# A minibinder against a DUF4312 family protein

The target was a DUF4312 family protein from Erysipelotrichaceae.

Target sequence: MYKPISNFMGNNMESTQVLKTKKMEVKVSISGNDFNDTVGKLFQCMRKEVFQEIGKPVIQMDTEEVYFDDVQKTEKTEKFLFVFMPRKKDYFTITARINVIVKYIDLE

Starting binder: DNIRRKRKVQLGEPLVLRIRRDGVDPRGRPRYLARFYRPDGSYDAVDLPASRILAVIIAKVRAILEAAQQ

Backbone model:
Amino acid sequence: MYKPISNFMGNNMESTQVLKTKKMEVKVSISGNDFNDTVGKLFQCMRKEVFQEIGKPVIQMDTEEVYFDDVQKTEKTEKFLFVFMPRKKDYFTITARINVIVKYIDLE
Amino acid sequence: DNIRRKRKVQLGEPLVLRIRRDGVDPRGRPRYLARFYRPDGSYDAVDLPASRILAVIIAKVRAILEAAQQ
Repeated sequence: MYKPISNFMGNNMESTQVLKTKKMEVKVSISGNDFNDTVGKLFQCMRKEVFQEIGKPVIQMDTEEVYFDDVQKTEKTEKFLFVFMPRKKDYFTITARINVIVKYIDLE
Repeated sequence: DNIRRKRKVQLGEPLVLRIRRDGVDPRGRPRYLARFYRPDGSYDAVDLPASRILAVIIAKVRAILEAAQQ
């Protein structure tokens, strides 16, 4: 008994557009002087890494879990050229693992 | 001369946030349940629209970081 190649899927081929789902964990480390901005940039950086890794049109990205592995605040006092207005600067560093579900289009 | 003095505050255990889509509001927009786990395993749960998620994350992480300064 011999099967022609065309019998695998009939006329329904994988050449049609395929929506795929992938779970990813992205580790991001970001620093900044403003806490709100730094947290926002954490998620922006995560999104950029997902786009780069997937490399295909992303339709949807849902964050499921965030592990804030390290959140640091460093207070620095800088005497700017010995002027009479010393400045205190906060410096934040955030390292997180972000678990996301990504839906994307894979046209091969 | 620039003199730098460093003071470091750090979380001892990872802070864990879990987010899931959970229901809709009366206008049909998705609602999210966010759980913020403390190291002892207890958690705060907050029901949010998508537009509030980042702001609440920021507020919760800041509060925990500030508590760690004590």

All structures and changes in binding described here were predicted by computation, and none was measured.

## The binder's N-terminal arm and helix

The first candidate, R4K+L11T+L65H, was predicted to destabilize the complex greatly. Binder L11, in a loop, had packed against target V71 and hydrogen-bonded to its backbone; threonine held neither contact. On the binder's helix, L65 had rested on target V71 and F92, whereas histidine only grazed V71 and K73. K4 made no lasting contact. More polar residues on a hydrophobic patch probably did the damage, which a new salt bridge from binder R21 to target D62 did not offset.

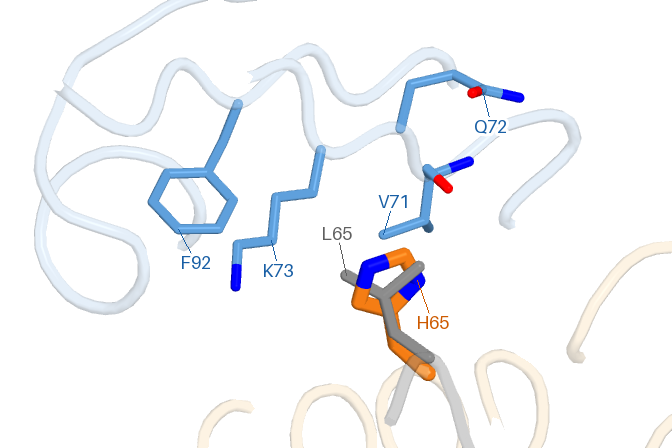
L65H beside target V71, Q72, K73 and F92, with the old side chain in gray, the new one in orange and the target's residues in blue. In every panel, a dashed line is a polar contact in that particular model; some don't hold up in repeat predictions, and the text doesn't count them.

N2E+I3E+R7L was also predicted to destabilize the complex, though less severely. E2 stayed clear of the target and E3 settled against target K79, but L7, in the binder's first strand, lost the backbone hydrogen bond from R7 to target E75. Leucine offers the same backbone groups, so any effect on strand pairing was presumably indirect.

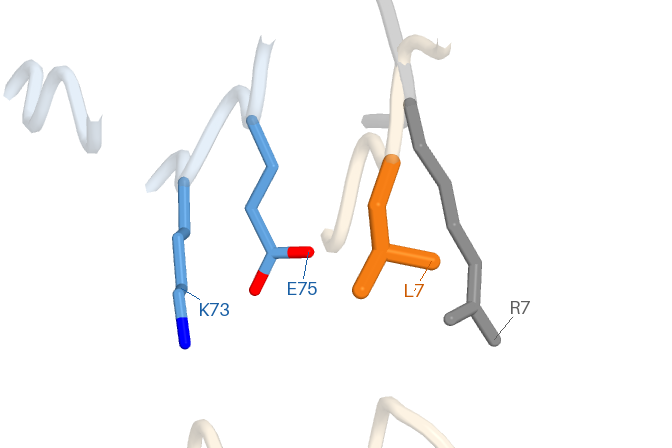
R7L with target K73 and E75.

With L15F+L54F+R62H came a large predicted destabilization. Binder F15, in the second strand, kept leucine's contacts with target F68, and F54 on the helix spread from target F43 onto V39 and G40. H62 still lay against target F35 but lacked arginine's hydrogen bond to N36. That loss, or crowding by the larger rings, may have been responsible.

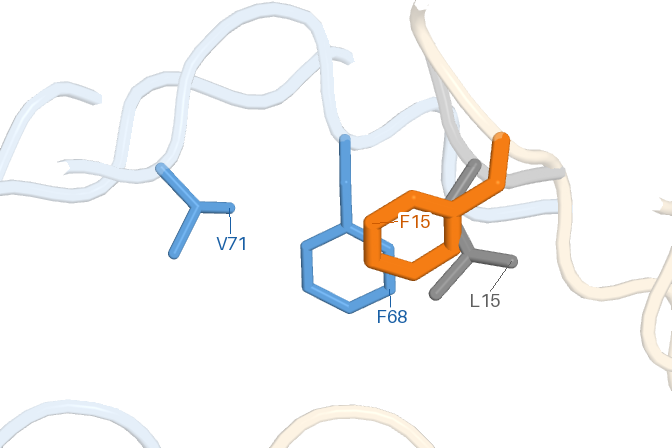
L15F with target F68 and V71.

## The first strand and its neighbors

K8T+V9T+Q10R was predicted to stabilize the complex and became the reference. Binder T8 hydrogen-bonded to target T74, which lysine had only brushed, and T9 preserved the backbone bond to target K73. R10 turned glutamine's hydrogen bond with target D70 into a salt bridge while still lying against Q72. The pairing also lengthened, with binder I3 and R5 bonding to the backbone of target K79 and T77. Threonine favors strands and arginine complements aspartate, so each mutation could have helped.

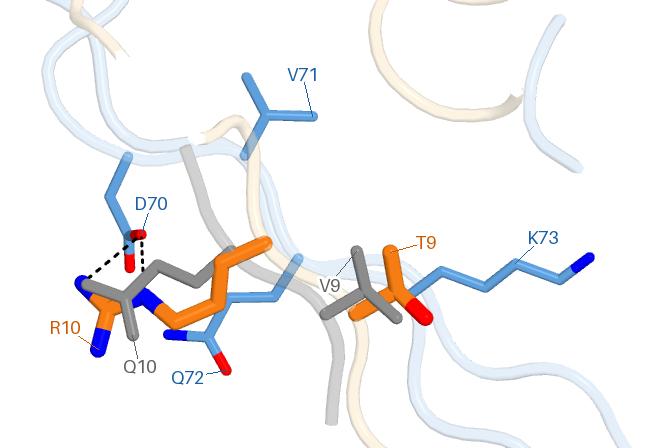
Q10R and V9T with target D70, V71, Q72 and K73.

Against this reference, K6I+T9Y+I58A+R62E was predicted to be strongly destabilizing. Binder I6 gained packing on target K76, but Y9 lost the backbone bond to K73. On the helix, A58 met the same target residues as isoleucine (F35, N36 and V39) with much less bulk, and E62 dropped the hydrogen bond to N36. Binder I57 and L65 also left target F43 and F92, suggesting that the helix had loosened along with the strand.

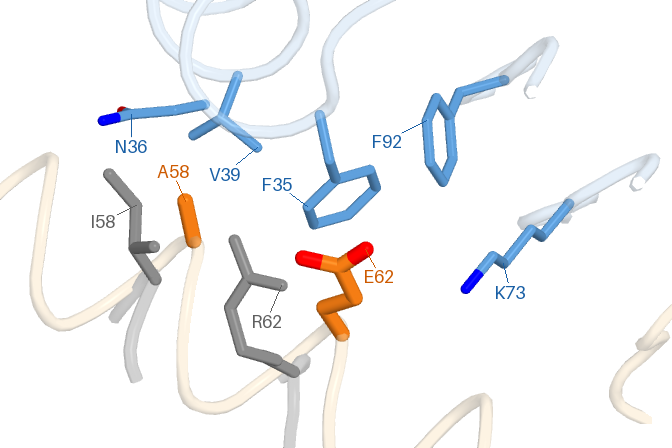
I58A and R62E with target F35, N36, V39, K73 and F92.

For R10K+L11E+I19K, the prediction was again a large destabilization, and the binder shifted position. It lost the salt bridge from position 10 to target D70 and the backbone bonds from positions 11 and 19 to target V71 and E64. Binder L15 now paired with target V66 instead of F68, a slip in strand register. Charges in place of the hydrophobic L11 and I19 plausibly made the original alignment unfavorable.

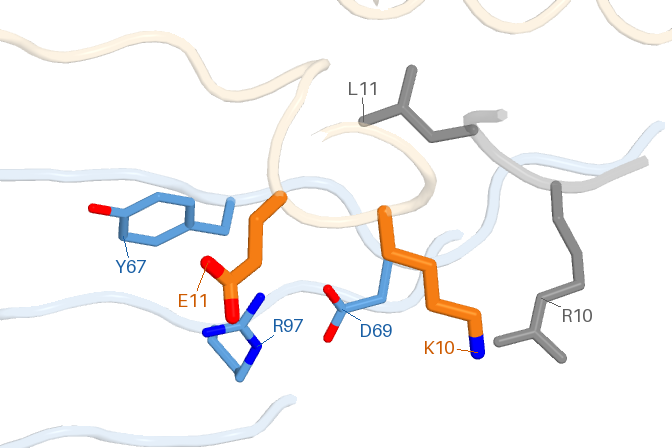
R10K and L11E with target Y67, D69 and R97, the old binder laid onto the new pose.

K6E+R20E+V61L was predicted to stabilize the complex further and took over as the reference. Binder E6 packed against target T74 and K76, replacing a lysine that had made only glancing contact, and probably suited the positive charge of K76 better. Position 20 had no lasting contact either way. L61 kept target F35 and F68 but gave up V71, while binder L17 gained F68 and L54 gained V39. The longer leucine may have reseated the helix, although binder L65 lost touch with target K73 and F92.

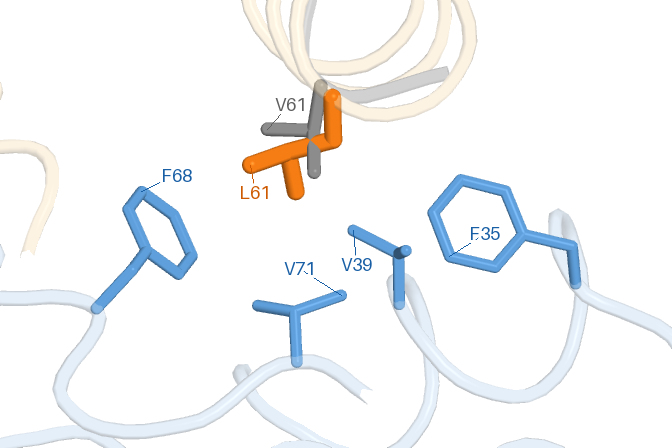
V61L with target F35, V39, F68 and V71.

R7L+R10F+V16A+L65R was predicted to destabilize the complex severely, leaving no reliable binding arrangement. In the reference, binder R7 had paired with target E75, R10 had bridged to D70, V16 had packed on Y67, and L65 had covered F35 and V71. Removing a salt bridge, trimming a packing residue and putting a charge on a hydrophobic surface were all plausible causes.

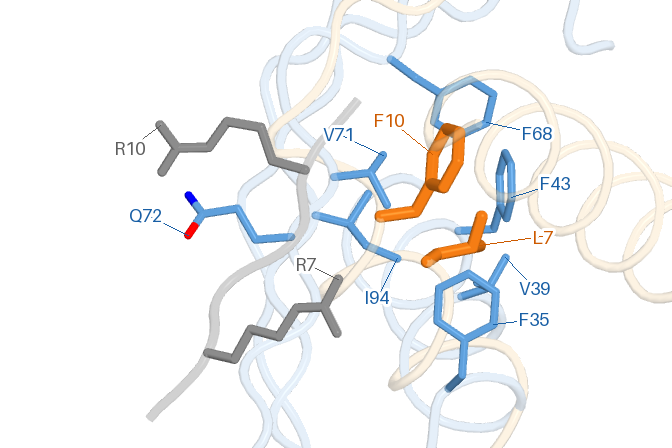
R10F and R7L, laid onto the earlier design's pose, with target F35, V39, F43, F68, V71, Q72 and I94.

The predicted effect of I3Y+E6G+T9D was destabilizing. Binder Y3 packed on target E78 but lost isoleucine's backbone bond to K79, and G6 had no side chain to lay against target T74 and K76. D9 kept its backbone bond to target K73. Glycine and aspartate are both poor strand formers, so the arm may have frayed.

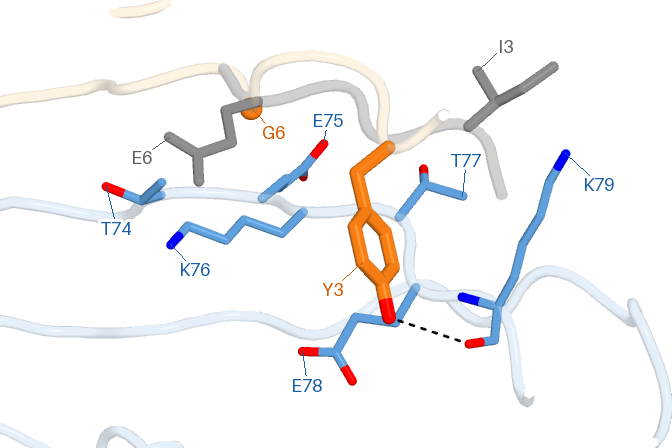
I3Y and E6G with target T74, E75, K76, T77, E78 and K79.

## The aromatic patch and the paired strands

D1S+I57Q+L61N brought a large predicted destabilization, and the binder could not be placed with confidence. Its D1 had only skimmed the target, but I57 had packed on target F43 and F68, and L61 on F35 and F68. The helix mutations were the likelier cause, since amides pay to shed water and find no good hydrogen-bond partners among phenylalanine rings.

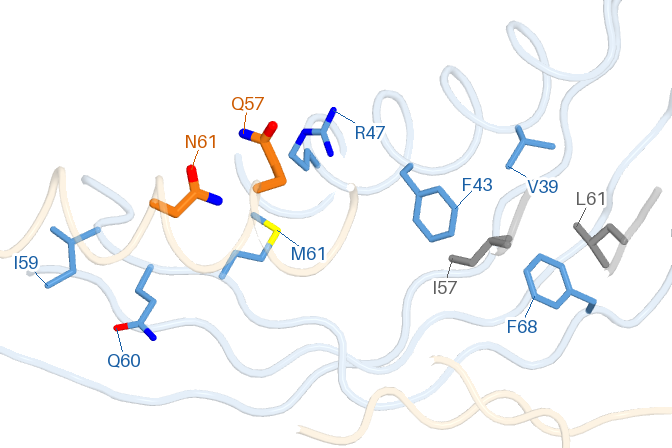
I57Q and L61N, laid onto the earlier design's pose, with target V39, F43, R47, I59, Q60, M61 and F68.

R7N+V16Q+Q69H was predicted to leave the complex less stable. Binder N7 retained the backbone bond to target E75, and Q16 added hydrogen bonds to target E65 and Y67 while still packing on Y67. Near the end of the helix, H69 lost glutamine's hydrogen bond to E75. That may have mattered, as may giving up valine's preference for strands; the added polar contacts did not compensate.

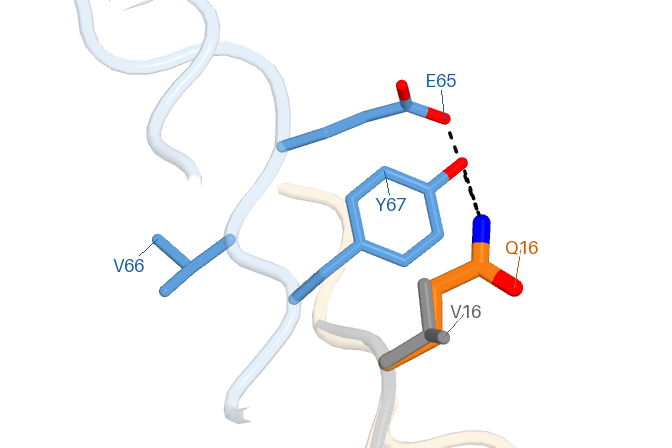
V16Q with target E65, V66 and Y67.

R4K+T9E+R18K, too, was predicted to destabilize the complex. Binder K4 reproduced arginine's salt bridge to target E78, and E9 kept the backbone bond to K73. K18, however, lay against target E65 without the salt bridge that R18 had made, and binder Q69 let go of target E75. Arginine's broad charged tip may engage E65 more readily than lysine's.

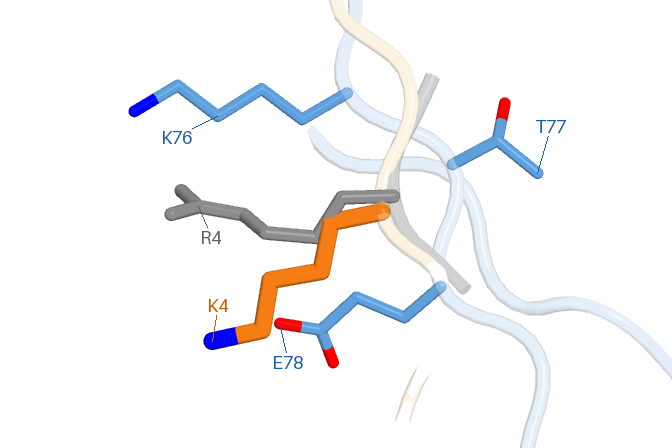
R4K with target K76, T77 and E78.

I3V+L54M+L61Y+L65A was predicted to leave stability about unchanged, and the reference was kept. Binder V3 maintained the backbone bond to target K79, and M54 still covered target V39 and F43. A65 withdrew from target F35 and V71, but Y61 reached V71 as well as F35 and F68, and binder L11 gained target K73 and F92. The larger ring may have made up for the smaller residue one helical turn away.

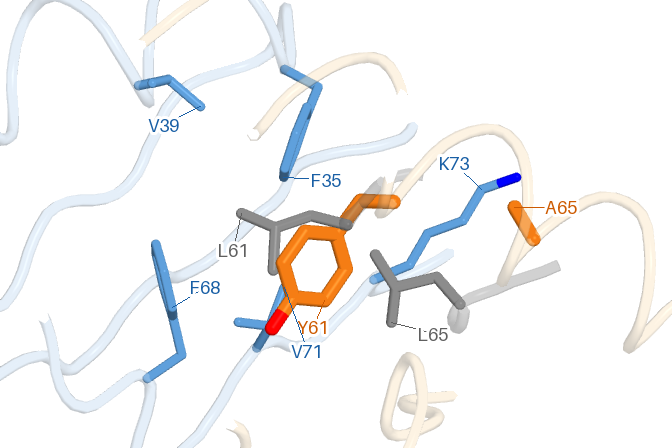
L61Y and L65A with target F35, V39, F68, V71 and K73.

## The rim and core of the interface

R4G+A34L+R52Q+I64E was predicted to stabilize the complex and became the new reference. The contacts did not explain why. Binder G4 gave up the salt bridge to target E78, I3 lost its backbone bond to K79, and positions 34, 52 and 64 had no lasting target contact before or after. Binder L65 did regain target K73. An effect on the binder's own fold or overall charge was possible.

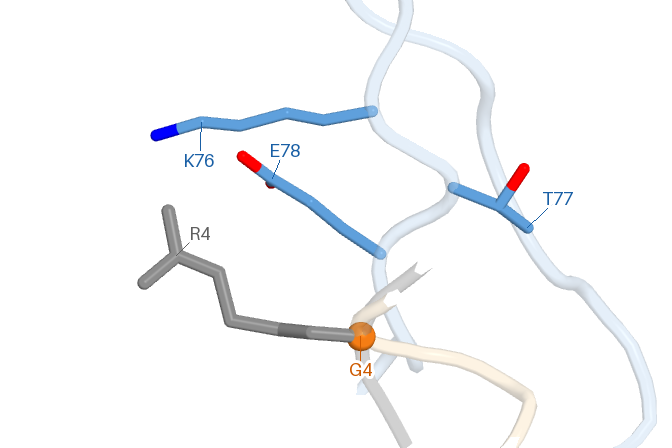
R4G with target K76, T77 and E78.

A large destabilization was predicted for I3L+R5L+I19N. Binder position 3 had been marginal already, and L5 kept the backbone bond to target T77 while adding packing. N19, though, lost both isoleucine's packing on target T63 and its backbone bond to E64, and binder L15 stopped packing on target F68. As with I19K, a polar residue here seemed to unsettle the second strand.

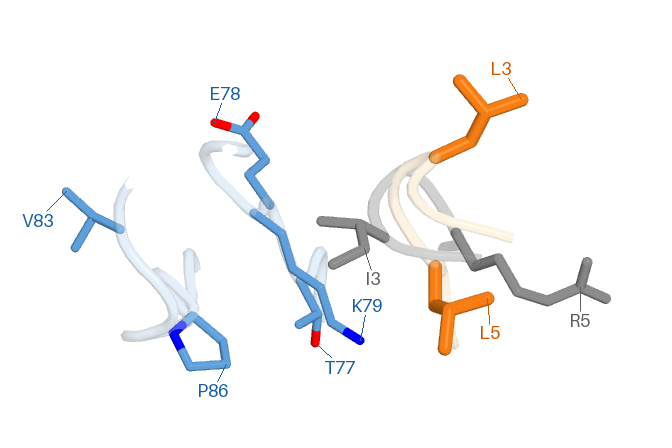
R5L and I3L with target T77, E78, K79, V83 and P86.

E6K+I58V+L65G was predicted to be heavily destabilizing, with no dependable placement of the binder. It restored a positive charge beside target K76, shortened the side chain covering target F35, N36 and V39, and removed the one on F35, V71 and K73. Earlier references had bound in the models with K6, which pointed toward the thinner helix face and glycine's tendency to weaken helices.

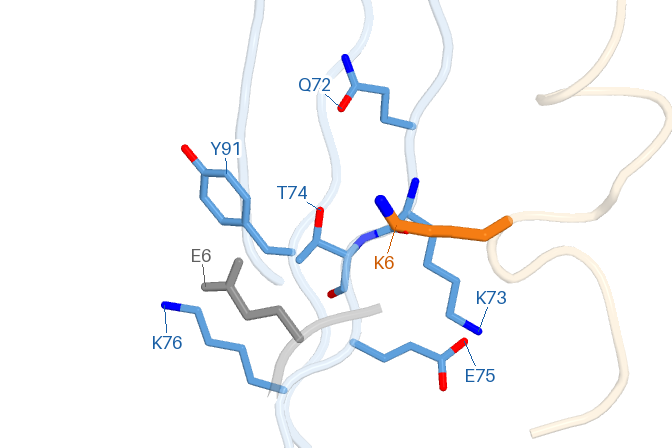
E6K, laid onto the earlier design's pose, with target Q72, K73, T74, E75, K76 and Y91.

T9Q+L61R+R62V likewise gave a large predicted destabilization and no well-defined complex. Binder T9 had paired with target K73, L61 had sat against target F35 and F68, and R62 had packed on F35 and hydrogen-bonded to N36. Burying arginine at position 61 was probably costly, and valine at 62 had no side-chain group to bond with N36.

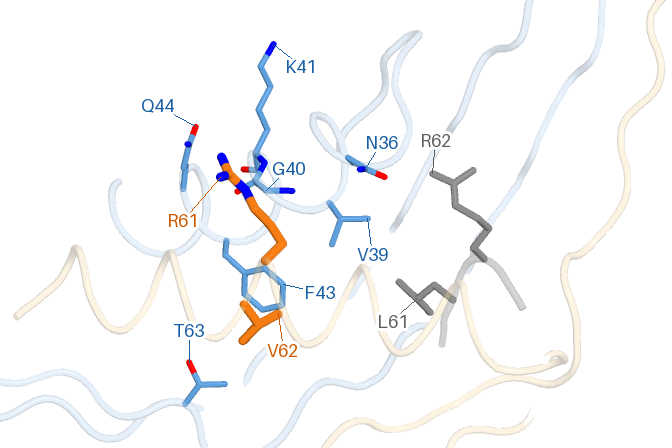
L61R and R62V, laid onto the earlier design's pose, with target N36, V39, G40, K41, F43, Q44 and T63.

I3S+R5N+R7S made no appreciable difference to predicted stability and was not carried forward. Binder S3 packed on target K79, which isoleucine had only brushed, while N5 and S7 kept the backbone bonds to target T77 and E75. These positions appeared to work mainly through their main chain.

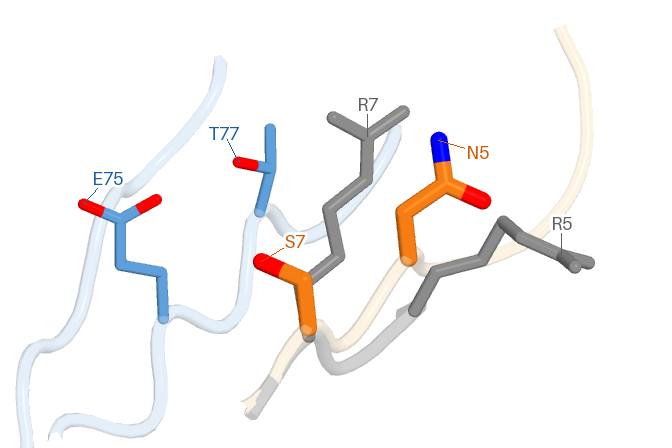
R5N and R7S with target E75 and T77.

## The complex as a whole

The best design was the last reference, combining K8T+V9T+Q10R, K6E+R20E+V61L and R4G+A34L+R52Q+I64E. Its interface was modelled with confidence, and the complex was predicted to be far more stable than the starting one.

Final binder: DNIGRERTTRLGEPLVLRIERDGVDPRGRPRYLLRFYRPDGSYDAVDLPASQILAVIIAKLRAELEAAQQ

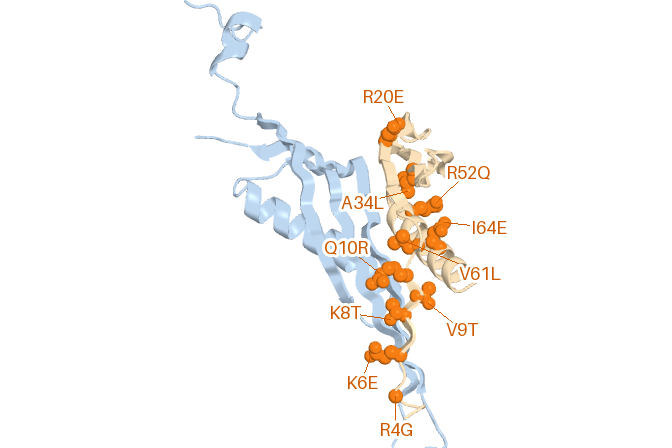
The final complex, with the target in pale blue, the binder in pale orange and the side chains that differ from the start as orange spheres.

## What the target wants from a binder

Because mutations came in groups, the preferences at single positions are inferences. The predictions favored continuous backbone pairing, with binder positions 5, 7, 9 and 11 along target T77 to V71, and 15, 17 and 19 along target F68 to E64. In the binder, they favored glutamate at 6 beside target K76, threonine at 8 and 9, and arginine at 10 and 18 opposite target D70 and E65. Aliphatic side chains suited 11, 15, 16, 17 and 19, while 5 and 7 could accept small polar ones.

On the binder's helix, the predictions favored hydrophobic bulk at 54, 57, 58, 61 and 65, covering target F35, V39, F43, F68 and V71. R62 and Q69 supplied hydrogen bonds to target N36 and E75 at the edges. They disfavored charges or small polar groups at binder 11, 19, 57 and 61, any replacement tried for R62, and shrinking 58. Leucine at 65 was dispensable only in a candidate that also carried tyrosine at 61.